# Substitutions at a nanobody's interface with TsaE

The target is the tRNA threonylcarbamoyladenosine biosynthesis protein TsaE from Bacteroidota, and the binder is a 116-residue nanobody. All structures and binding outcomes here come from computation, not measurement.

Target sequence: MLIKGDSLNDLPKVASDIIAFAEGENIWILQGEMGAGKTTLTKALGKQLGVLDTVQSPTFSIVNEYLTQNGDTVFHFDFYRIEDPEEAMAIGVDEYFYSGNLCIIEWPERIGGLIPEKFLKIEIENLEGEQRNYKLSKHG

Starting design: QLQLVESGGGLVQAGGSLRLSCTASGSYYNIGWFRQGPGKEREFVAVIVVGIDGAYYVDSVKGRFTISRDNAKNTLYLQMNSLKSEDTAVYYCAAKAGGFDSDKYWGKGTRVTVSS

Structure prediction before any mutation:
């Protein structure tokens, strides 16, 4: 599935369309070059999911844990600075990935085979200016 | 499908304690407590994330409330200490039996009234 965003003002609609396409997939990997807007999209997804600003309990430097208004838990990972998958194993990523809760993962390629086989892939392609293509595909 | 039955509510003086219970009739992946105070919207209180066995709380109850469960009895508990008048609410047990983005099952609620 391809979603087009002309500007940052389109992010609420983009996030809504991603959530509808996901249909209960709980592992979401974000791919794109540095500066493509992965964290900006993650913030828009969090807002659409009802993430609470006042409830946050980060347990590790590379994972943030969020609660939503519905009592759901969202785990946000950023593996940009991971040099060795053993660092991800040390924080127990498999406990998060197999918990049934939503995991939004930036830089999944840094941890390779630790990513579950079943996931939603969100590819962000830079176009001119603020324009982005969001390519969605389900794997597994 | 999944049924949730709360108990343990009542009238208690400020500074007192209560323990709420919620018995579930089946399996779930997240289970927790919500509350609705007079004239307010329903708000999240605490949740257990089963897969990582993690407990999470809204800021207003941290340090005063403790969520726990007894797997053998399929029962969720909320220990509420140092109760304040603002904790007065109907407390609801809620759970998801499916994964992320599934429907939520609700109990009927149990009333907690904190008096001065």
């Amino acid at each position: 599935m391809l979603i087009k965003g002309d500007s940052l003002n389109d992010l609420p609609k983009v996030a809504s369309d991603i959530i509808a396409f996901a249909e209960g997939e709980n592992i979401w990997i974000l791919q794109g070059e540095m500066g493509a807007g992965k964290t900006t999209l993650t913030k828009a997804l969090g807002k659409q999911l009802g993430v609470l600003d006042t409830v946050q309990s980060p347990t590790f430097s590379i994972v943030n844990e969020y609660l939503t208004q519905n009592g759901d838990t969202v785990f946000h990972f950023d593996f940009y600075r991971i040099e060795d998958p053993e660092e991800a194993m040390a924080i127990g990523v498999d406990e998060y990935f197999y918990s049934g809760n939503l995991c939004i993962i930036e830089w999944p390629e840094r941890i390779g085979g630790l990513i579950p086989e079943k996931f939603l892939k969100i590819e962000i392609e830079n176009l001119e200016g603020e324009q982005r293509n969001y390519k969605l595909s389900k794997h597994g | 499908q999944l049924q949730l039955v709360e108990s343990g509510g009542g009238l208690v003086q400020a500074g007192g304690s209560l323990r709420l219970s919620c018995t579930a009739s089946g399996s779930y992946y997240n289970i927790g407590w919500f509350r609705q105070g007079p004239g307010k919207e329903r708000e999240f209180v605490a949740v257990i994330v089963v897969g990582i066995d993690g407990a999470y709380y809204v800021d207003s109850v941290k340090g005063r409330f403790t969520i726990s469960r007894d797997n053998a009895k399929n029962t969720l508990y909320l220990q509420m200490n140092s109760l304040k008048s603002e904790d007065t609410a109907v407390y609801y047990c809620a759970a998801k039996a499916g994964g992320f983005d599934s429907d939520k099952y609700w109990g009927k609620g149990t009333r907690v009234t904190v008096s001065s």

Numbering is sequential along each chain and follows no antibody scheme.

The starting design lies across strands and adjoining loops of the target. Its framework residues Phe34 and Phe44 cover the patch formed by target Leu67, Asn70 and Gly71, while its Tyr56 reaches target Glu65 and its Asp59 meets target Thr54. From CDR1, Tyr29 and Asn30 face the target loop around Asn101. From CDR2, Val49 rests on target Thr73, and Ile52 sits between a target strand and helix. CDR3 places Phe100 against target Leu49 and Leu102, Lys104 beside target Asn70, and Lys96 in a salt bridge with target Asp72.

Each step makes one substitution in the template, meaning the best design so far.

## Step 1: K104D

Binder Lys104 hydrogen-bonds to the backbone of target Asn70. In the prediction, K104D renders the binder less sticky toward the target, so lysine stays. The variant has no reliable pose, but a carboxylate here would probably be repelled by nearby target Asp72 and could not donate a hydrogen bond.

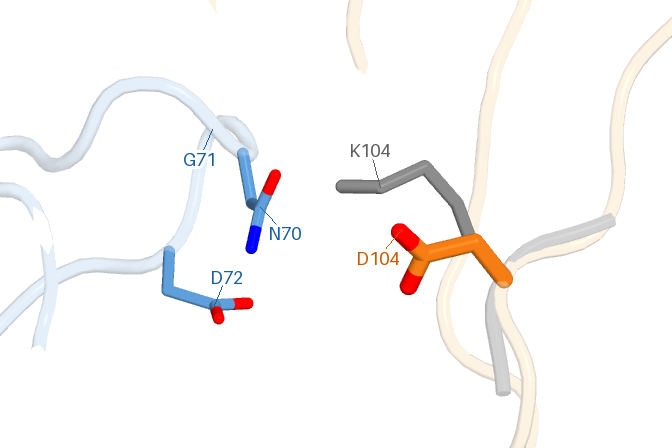
K104D overlaid on the template's pose, with the old side chain gray, the new one orange, and target Asn70, Gly71 and Asp72 blue. Each close-up shows one of several predicted models, with close polar atoms joined by dashes; the text counts only contacts that most of the models share.

## Step 2: F100W

Binder Phe100 lies against target Leu49 and Leu102, and its main chain bonds to that of target Gly100. In this model, F100W appears to leave the binder better at binding, and the variant becomes the template.

Tryptophan keeps the leucine contacts, extends to target Gly24, Asn26 and Trp28, and hydrogen-bonds to the backbone of Gly24 and Glu25. The larger indole, with its ring NH, seems suited to a hydrophobic site edged by exposed backbone.

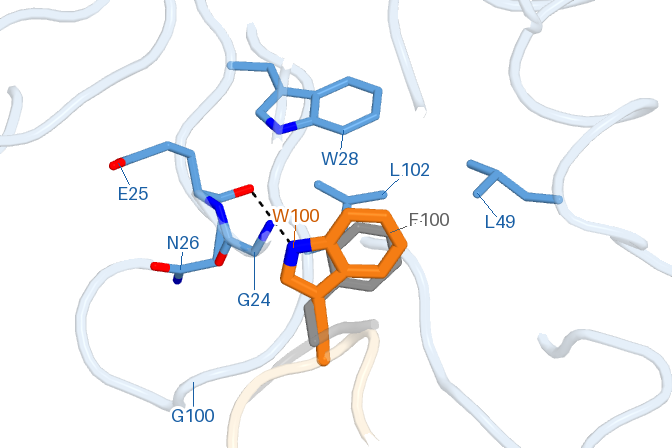
F100W with target Gly24, Glu25, Asn26, Trp28, Leu49 and Leu102.

## Step 3: K104Y

In this template, binder Lys104 forms a salt bridge with target Asp72 besides its bond to the Asn70 backbone. For binding, K104Y is predicted to be beneficial, and it is carried forward.

Tyrosine hydrogen-bonds to target Asp72 and to the backbone of Asn70 and Gly71. Taken with the aspartate result, this suggests that reach and hydrogen-bond donation matter more here than positive charge.

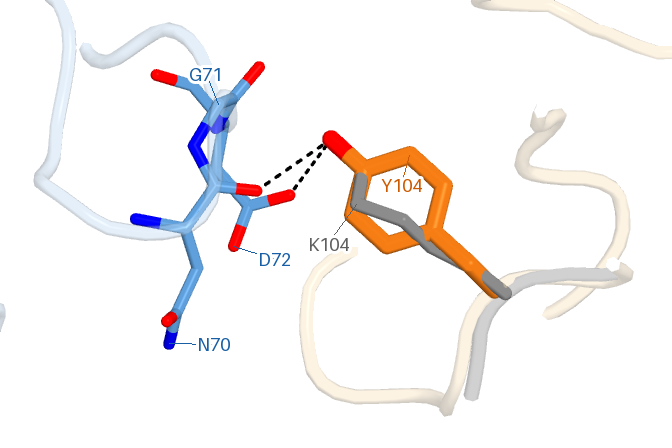
K104Y beside target Asn70, Gly71 and Asp72.

## Step 4: V49A

Binder Val49 rests on Thr73, in a target strand. With V49A, computed binding is weakened relative to the template, which keeps valine.

Alanine only grazes target Thr73 and Asn101. Binder Tyr29 gains a hydrogen bond to target Asp72, but binder Tyr104 loses its own, and binder Asn30 lets go of target Asn101. Valine's bulk may help seat these polar contacts.

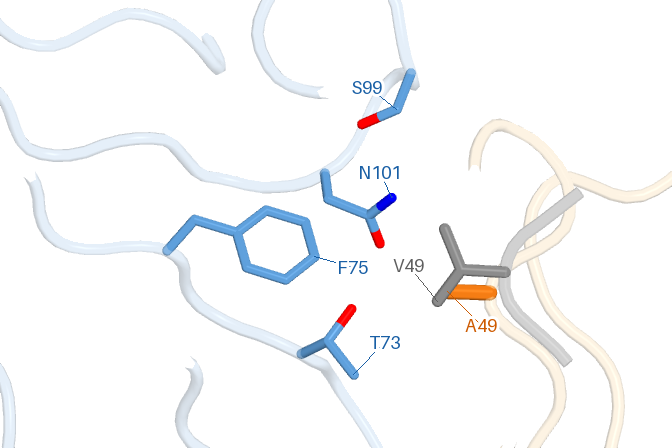
V49A facing target Thr73, Phe75, Ser99 and Asn101.

## Step 5: I52L

Binder Ile52 nestles between target Phe75, on a strand, and Glu95 and Tyr96, on a helix. Following I52L, the target is expected to be bound far worse than by the template, so isoleucine remains.

Leucine touches the same residues, although elsewhere binder Tyr104 loses its bond to target Asp72. The contacts do not explain so large a drop; the site may be sensitive to where the side chain branches.

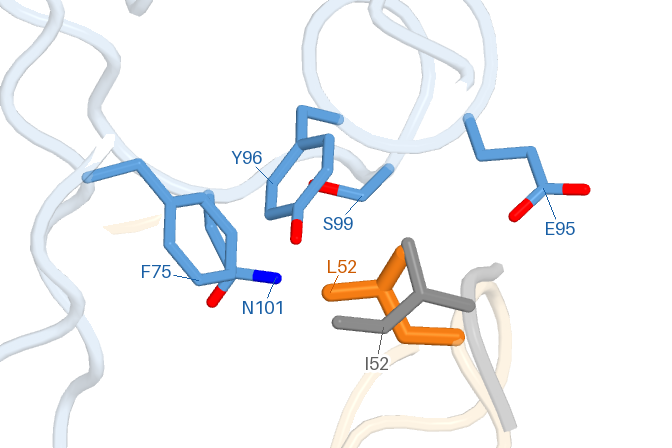
I52L among target Phe75, Glu95 and Tyr96.

## Step 6: N30S

Binder Asn30 hydrogen-bonds to Asn101 in a target loop. The N30S variant is predicted to bind less avidly than the template and is set aside.

Serine makes no lasting target contact, and the bond from binder Tyr104 to target Asp72 also goes. The shorter side chain presumably cannot span the gap to Asn101.

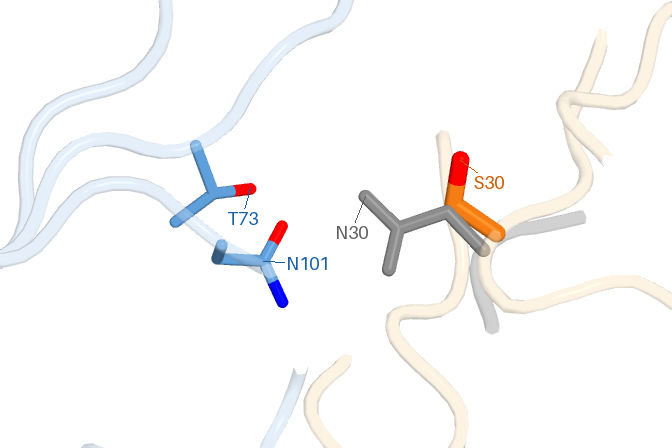
N30S near target Thr73 and Asn101.

## Step 7: Y56K

Binder Tyr56 lies over target strand residues Glu65, Leu67 and Thr73 and hydrogen-bonds to Glu65. As modelled, Y56K makes the binder far less sticky toward the target, and tyrosine is retained.

Lysine bonds to the backbone of target Glu65 and runs along Glu65, Tyr66 and Leu67, but leaves Thr73 and forms no salt bridge. A main-chain bond gained between binder Trp100 and target Gly100 does not compensate. A flat, rigid ring probably covers this surface better than a flexible, charged chain.

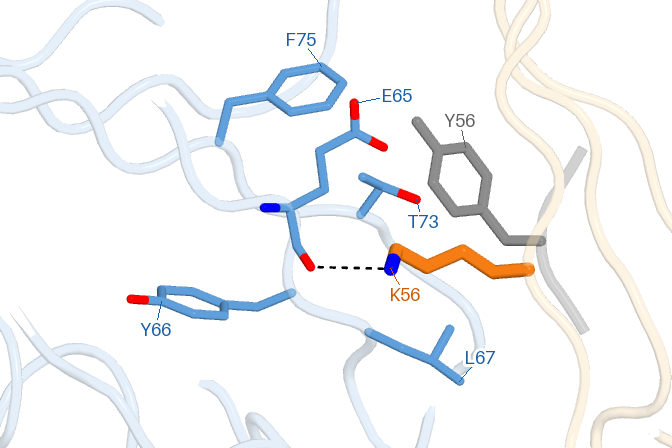
Y56K over target Glu65, Tyr66, Leu67 and Thr73.

## Step 8: N30D

This substitution turns the amide of binder Asn30, the partner of target Asn101, into a carboxylate. In the model, N30D leaves the binder far worse at binding, and the template stands.

No dependable pose emerges. Since aspartate nearly matches asparagine in size, the likely cause is the added charge or the missing hydrogen-bond donor.

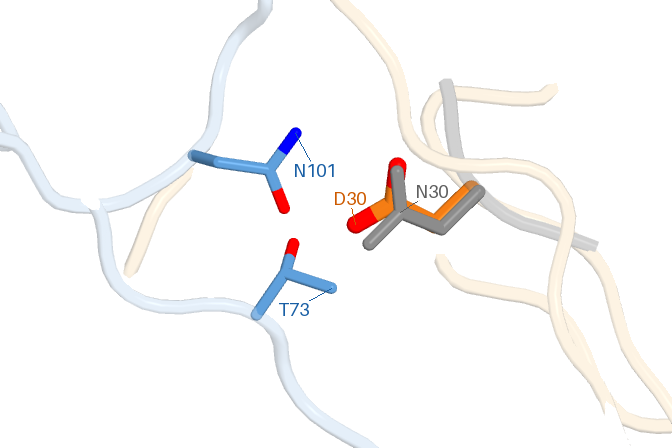
N30D superimposed on the template's pose, with target Thr73 and Asn101.

## Step 9: Y29N

Binder Tyr29 leans on target loop residues Gly100 and Asn101. Y29N is computed to benefit binding and joins the template.

Asparagine trades that packing for a hydrogen bond to the backbone of target Ser99. Meanwhile, binder Trp100 gains bonds from its main chain to target Asn26 and Gly100, and loses the one to Gly24. A smaller polar residue may let both CDR1 and CDR3 settle better against this loop.

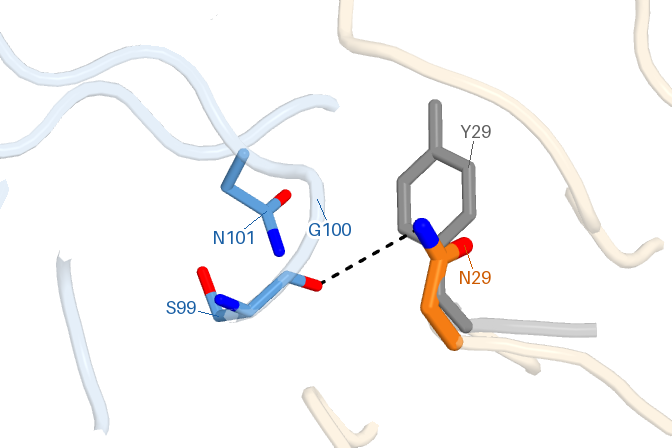
Y29N beside target Ser99, Gly100 and Asn101.

## Step 10: N30Q

Binder Asn30 still bonds to target Asn101, and glutamine carries the same amide one methylene farther out. With N30Q, predicted binding is greatly weakened relative to the template, so asparagine stays.

Glutamine bonds to the backbone of target Gly71 instead. Binder Asn29 loses its bond to target Ser99, and binder Trp100 exchanges its bond to target Asn26 for one to Gly24. The extra length seems to redirect the amide and unsettle its surroundings.

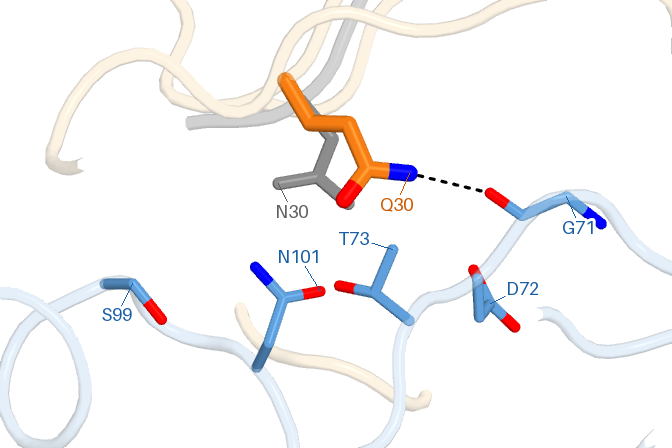
N30Q with target Gly71, Asp72, Thr73, Ser99 and Asn101.

## Step 11: W100Q

Binder Trp100 now contacts target Ala22, Asn26, Trp28, Leu49 and Leu102, with hydrogen bonds to Glu25, Asn26 and Gly100. After W100Q, the target is predicted to be bound far more poorly, and the template is unchanged.

The variant cannot be placed with confidence. Glutamine offers an NH, but presumably cannot replace the indole's broad nonpolar face.

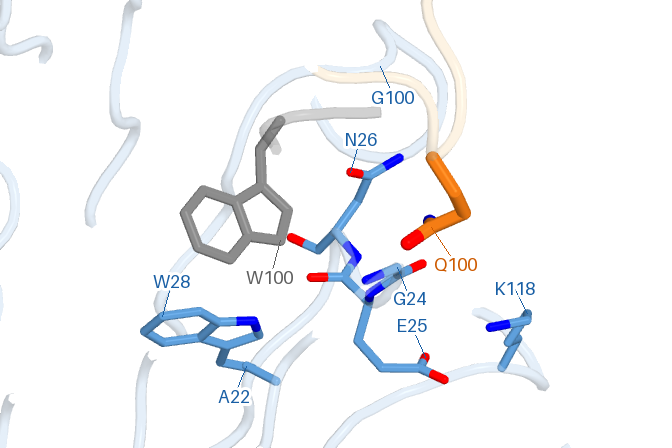
W100Q laid onto the template's pose, with target Ala22, Glu25, Asn26, Trp28 and Gly100.

## Step 12: N30D

Aspartate again replaces binder Asn30, the partner of target Asn101, this time with asparagine at binder position 29. The N30D variant is expected to bind far less avidly than the template and is dropped.

Again there is no trustworthy pose. The same result with either neighbour suggests that the trouble lies in the carboxylate itself.

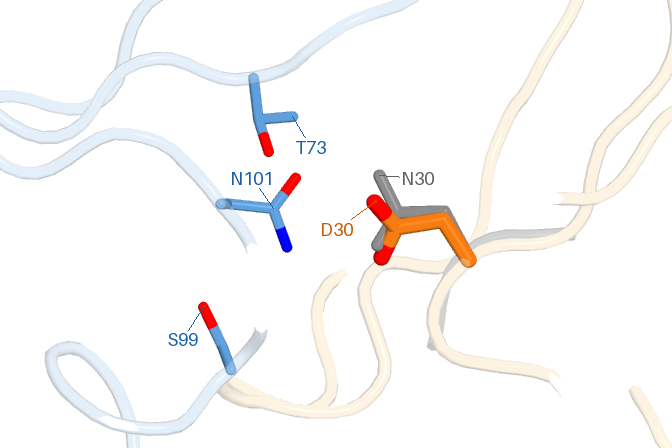
N30D overlaid on the template's pose, with target Thr73, Ser99 and Asn101.

## Step 13: V47L

Binder Val47, just ahead of CDR2, only brushes target Leu67, Gly71 and Thr73. In the prediction, V47L renders the binder no more or less sticky, and the template keeps valine.

Leucine makes the same glancing contacts, so this position probably contributes little with either residue.

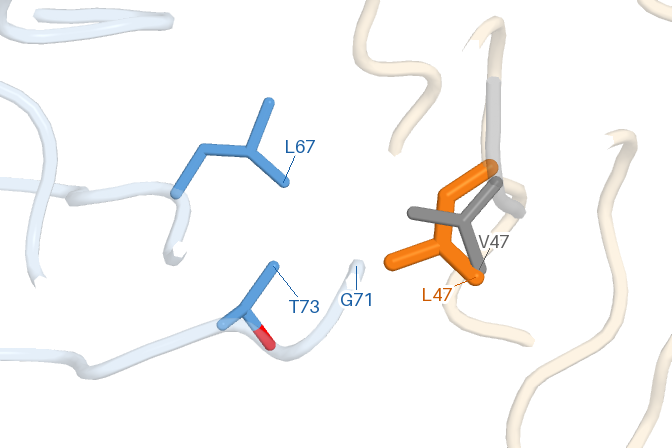
V47L near target Leu67, Gly71 and Thr73.

## Step 14: V49I

Binder Val49 sits against target Thr73 and Asn101 in this template. In the model, V49I appears to leave the binder worse at binding, and it is not kept.

Isoleucine additionally reaches target Phe75, but binder Tyr56 loses contact with target Thr73. With alanine also unfavorable, the space looks sized for valine, and an extra carbon may disturb the neighbouring packing.

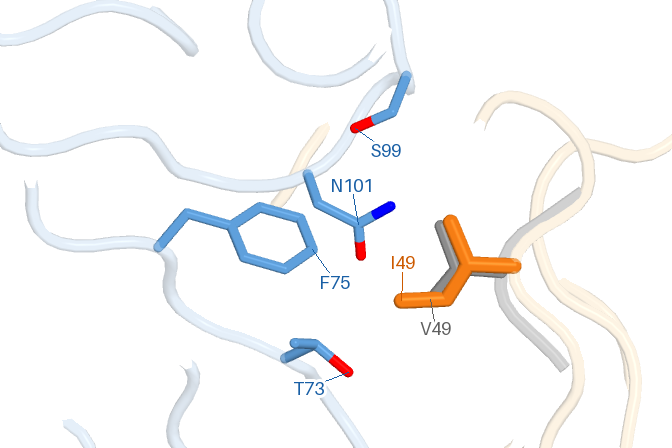
V49I facing target Thr73, Phe75, Ser99 and Asn101.

## Step 15: W100T

Binder Trp100 stretches from target Leu49 and Leu102 to the loop at Glu25 and Asn26. W100T is predicted to be very harmful to binding, so tryptophan remains.

No reliable pose is available to inspect. Threonine is short and branched, and probably leaves most of this hydrophobic site empty.

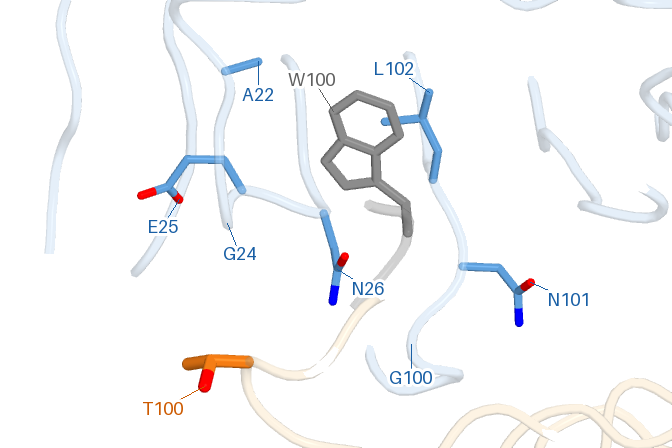
W100T superimposed on the template's pose, with target Ala22, Glu25, Asn26, Gly100 and Leu102.

## Step 16: W100F

This substitution restores phenylalanine at binder position 100, where tryptophan touches target Ala22, Asn26, Trp28, Leu49 and Leu102. With W100F, computed binding is weakened relative to the template, which is retained.

Phenylalanine preserves the main-chain bonds to target Asn26 and Gly100, but its ring meets only Leu102, and the bond to the Glu25 backbone is gone. In agreement with step 2, the advantage appears to lie in the indole itself.

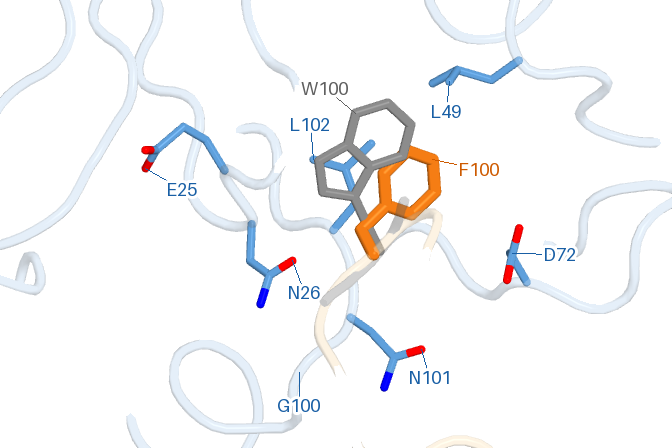
W100F with target Glu25, Asn26, Leu49, Gly100 and Leu102.

## The final design and what the target wants

The best design of the series is Y29N+F100W+K104Y. It is predicted to bind far better than the starting design, with a confidently modelled interface.

Final design: QLQLVESGGGLVQAGGSLRLSCTASGSYNNIGWFRQGPGKEREFVAVIVVGIDGAYYVDSVKGRFTISRDNAKNTLYLQMNSLKSEDTAVYYCAAKAGGWDSDYYWGKGTRVTVSS

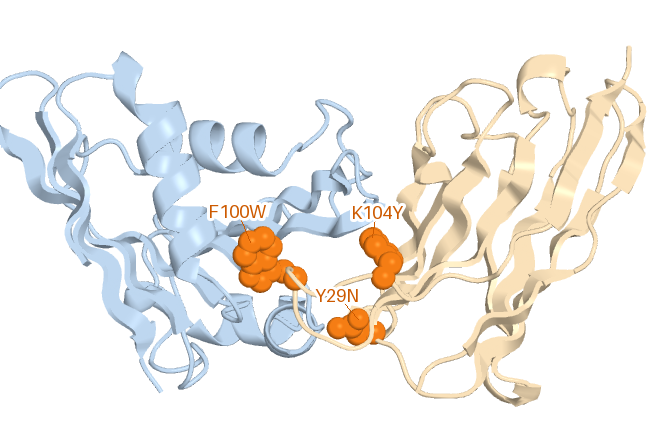
The final complex, with the target pale blue, the binder pale orange and the Y29N+F100W+K104Y side chains as orange spheres.

The predictions favor a large aromatic residue at binder position 100, ideally tryptophan, which covers target Ala22, Trp28, Leu49 and Leu102 while bonding to the adjacent loop. Phenylalanine is second best among those tried, and glutamine and threonine fall far behind. They also favor binder Tyr56 over target Glu65 and Leu67, binder Ile52 against target Phe75, Glu95 and Tyr96, and binder Val49 on target Thr73. The framework phenylalanines and the salt bridge from binder Lys96 to target Asp72 remain in the interface, but no substitution tests them.

At the polar positions, the predictions favor neutral hydrogen-bonding side chains of suitable length: binder Asn30 for target Asn101, binder Asn29 for the backbone of target Ser99, and binder Tyr104, which in the final model bonds to the backbone of target Gly71.

They disfavor aspartate at binder positions 30 and 104, lysine at 56, and a shorter or longer side chain at 30 or 49. Even conservative substitutions need checking, since leucine makes little predicted difference at loosely contacting position 47 but is very costly at 52.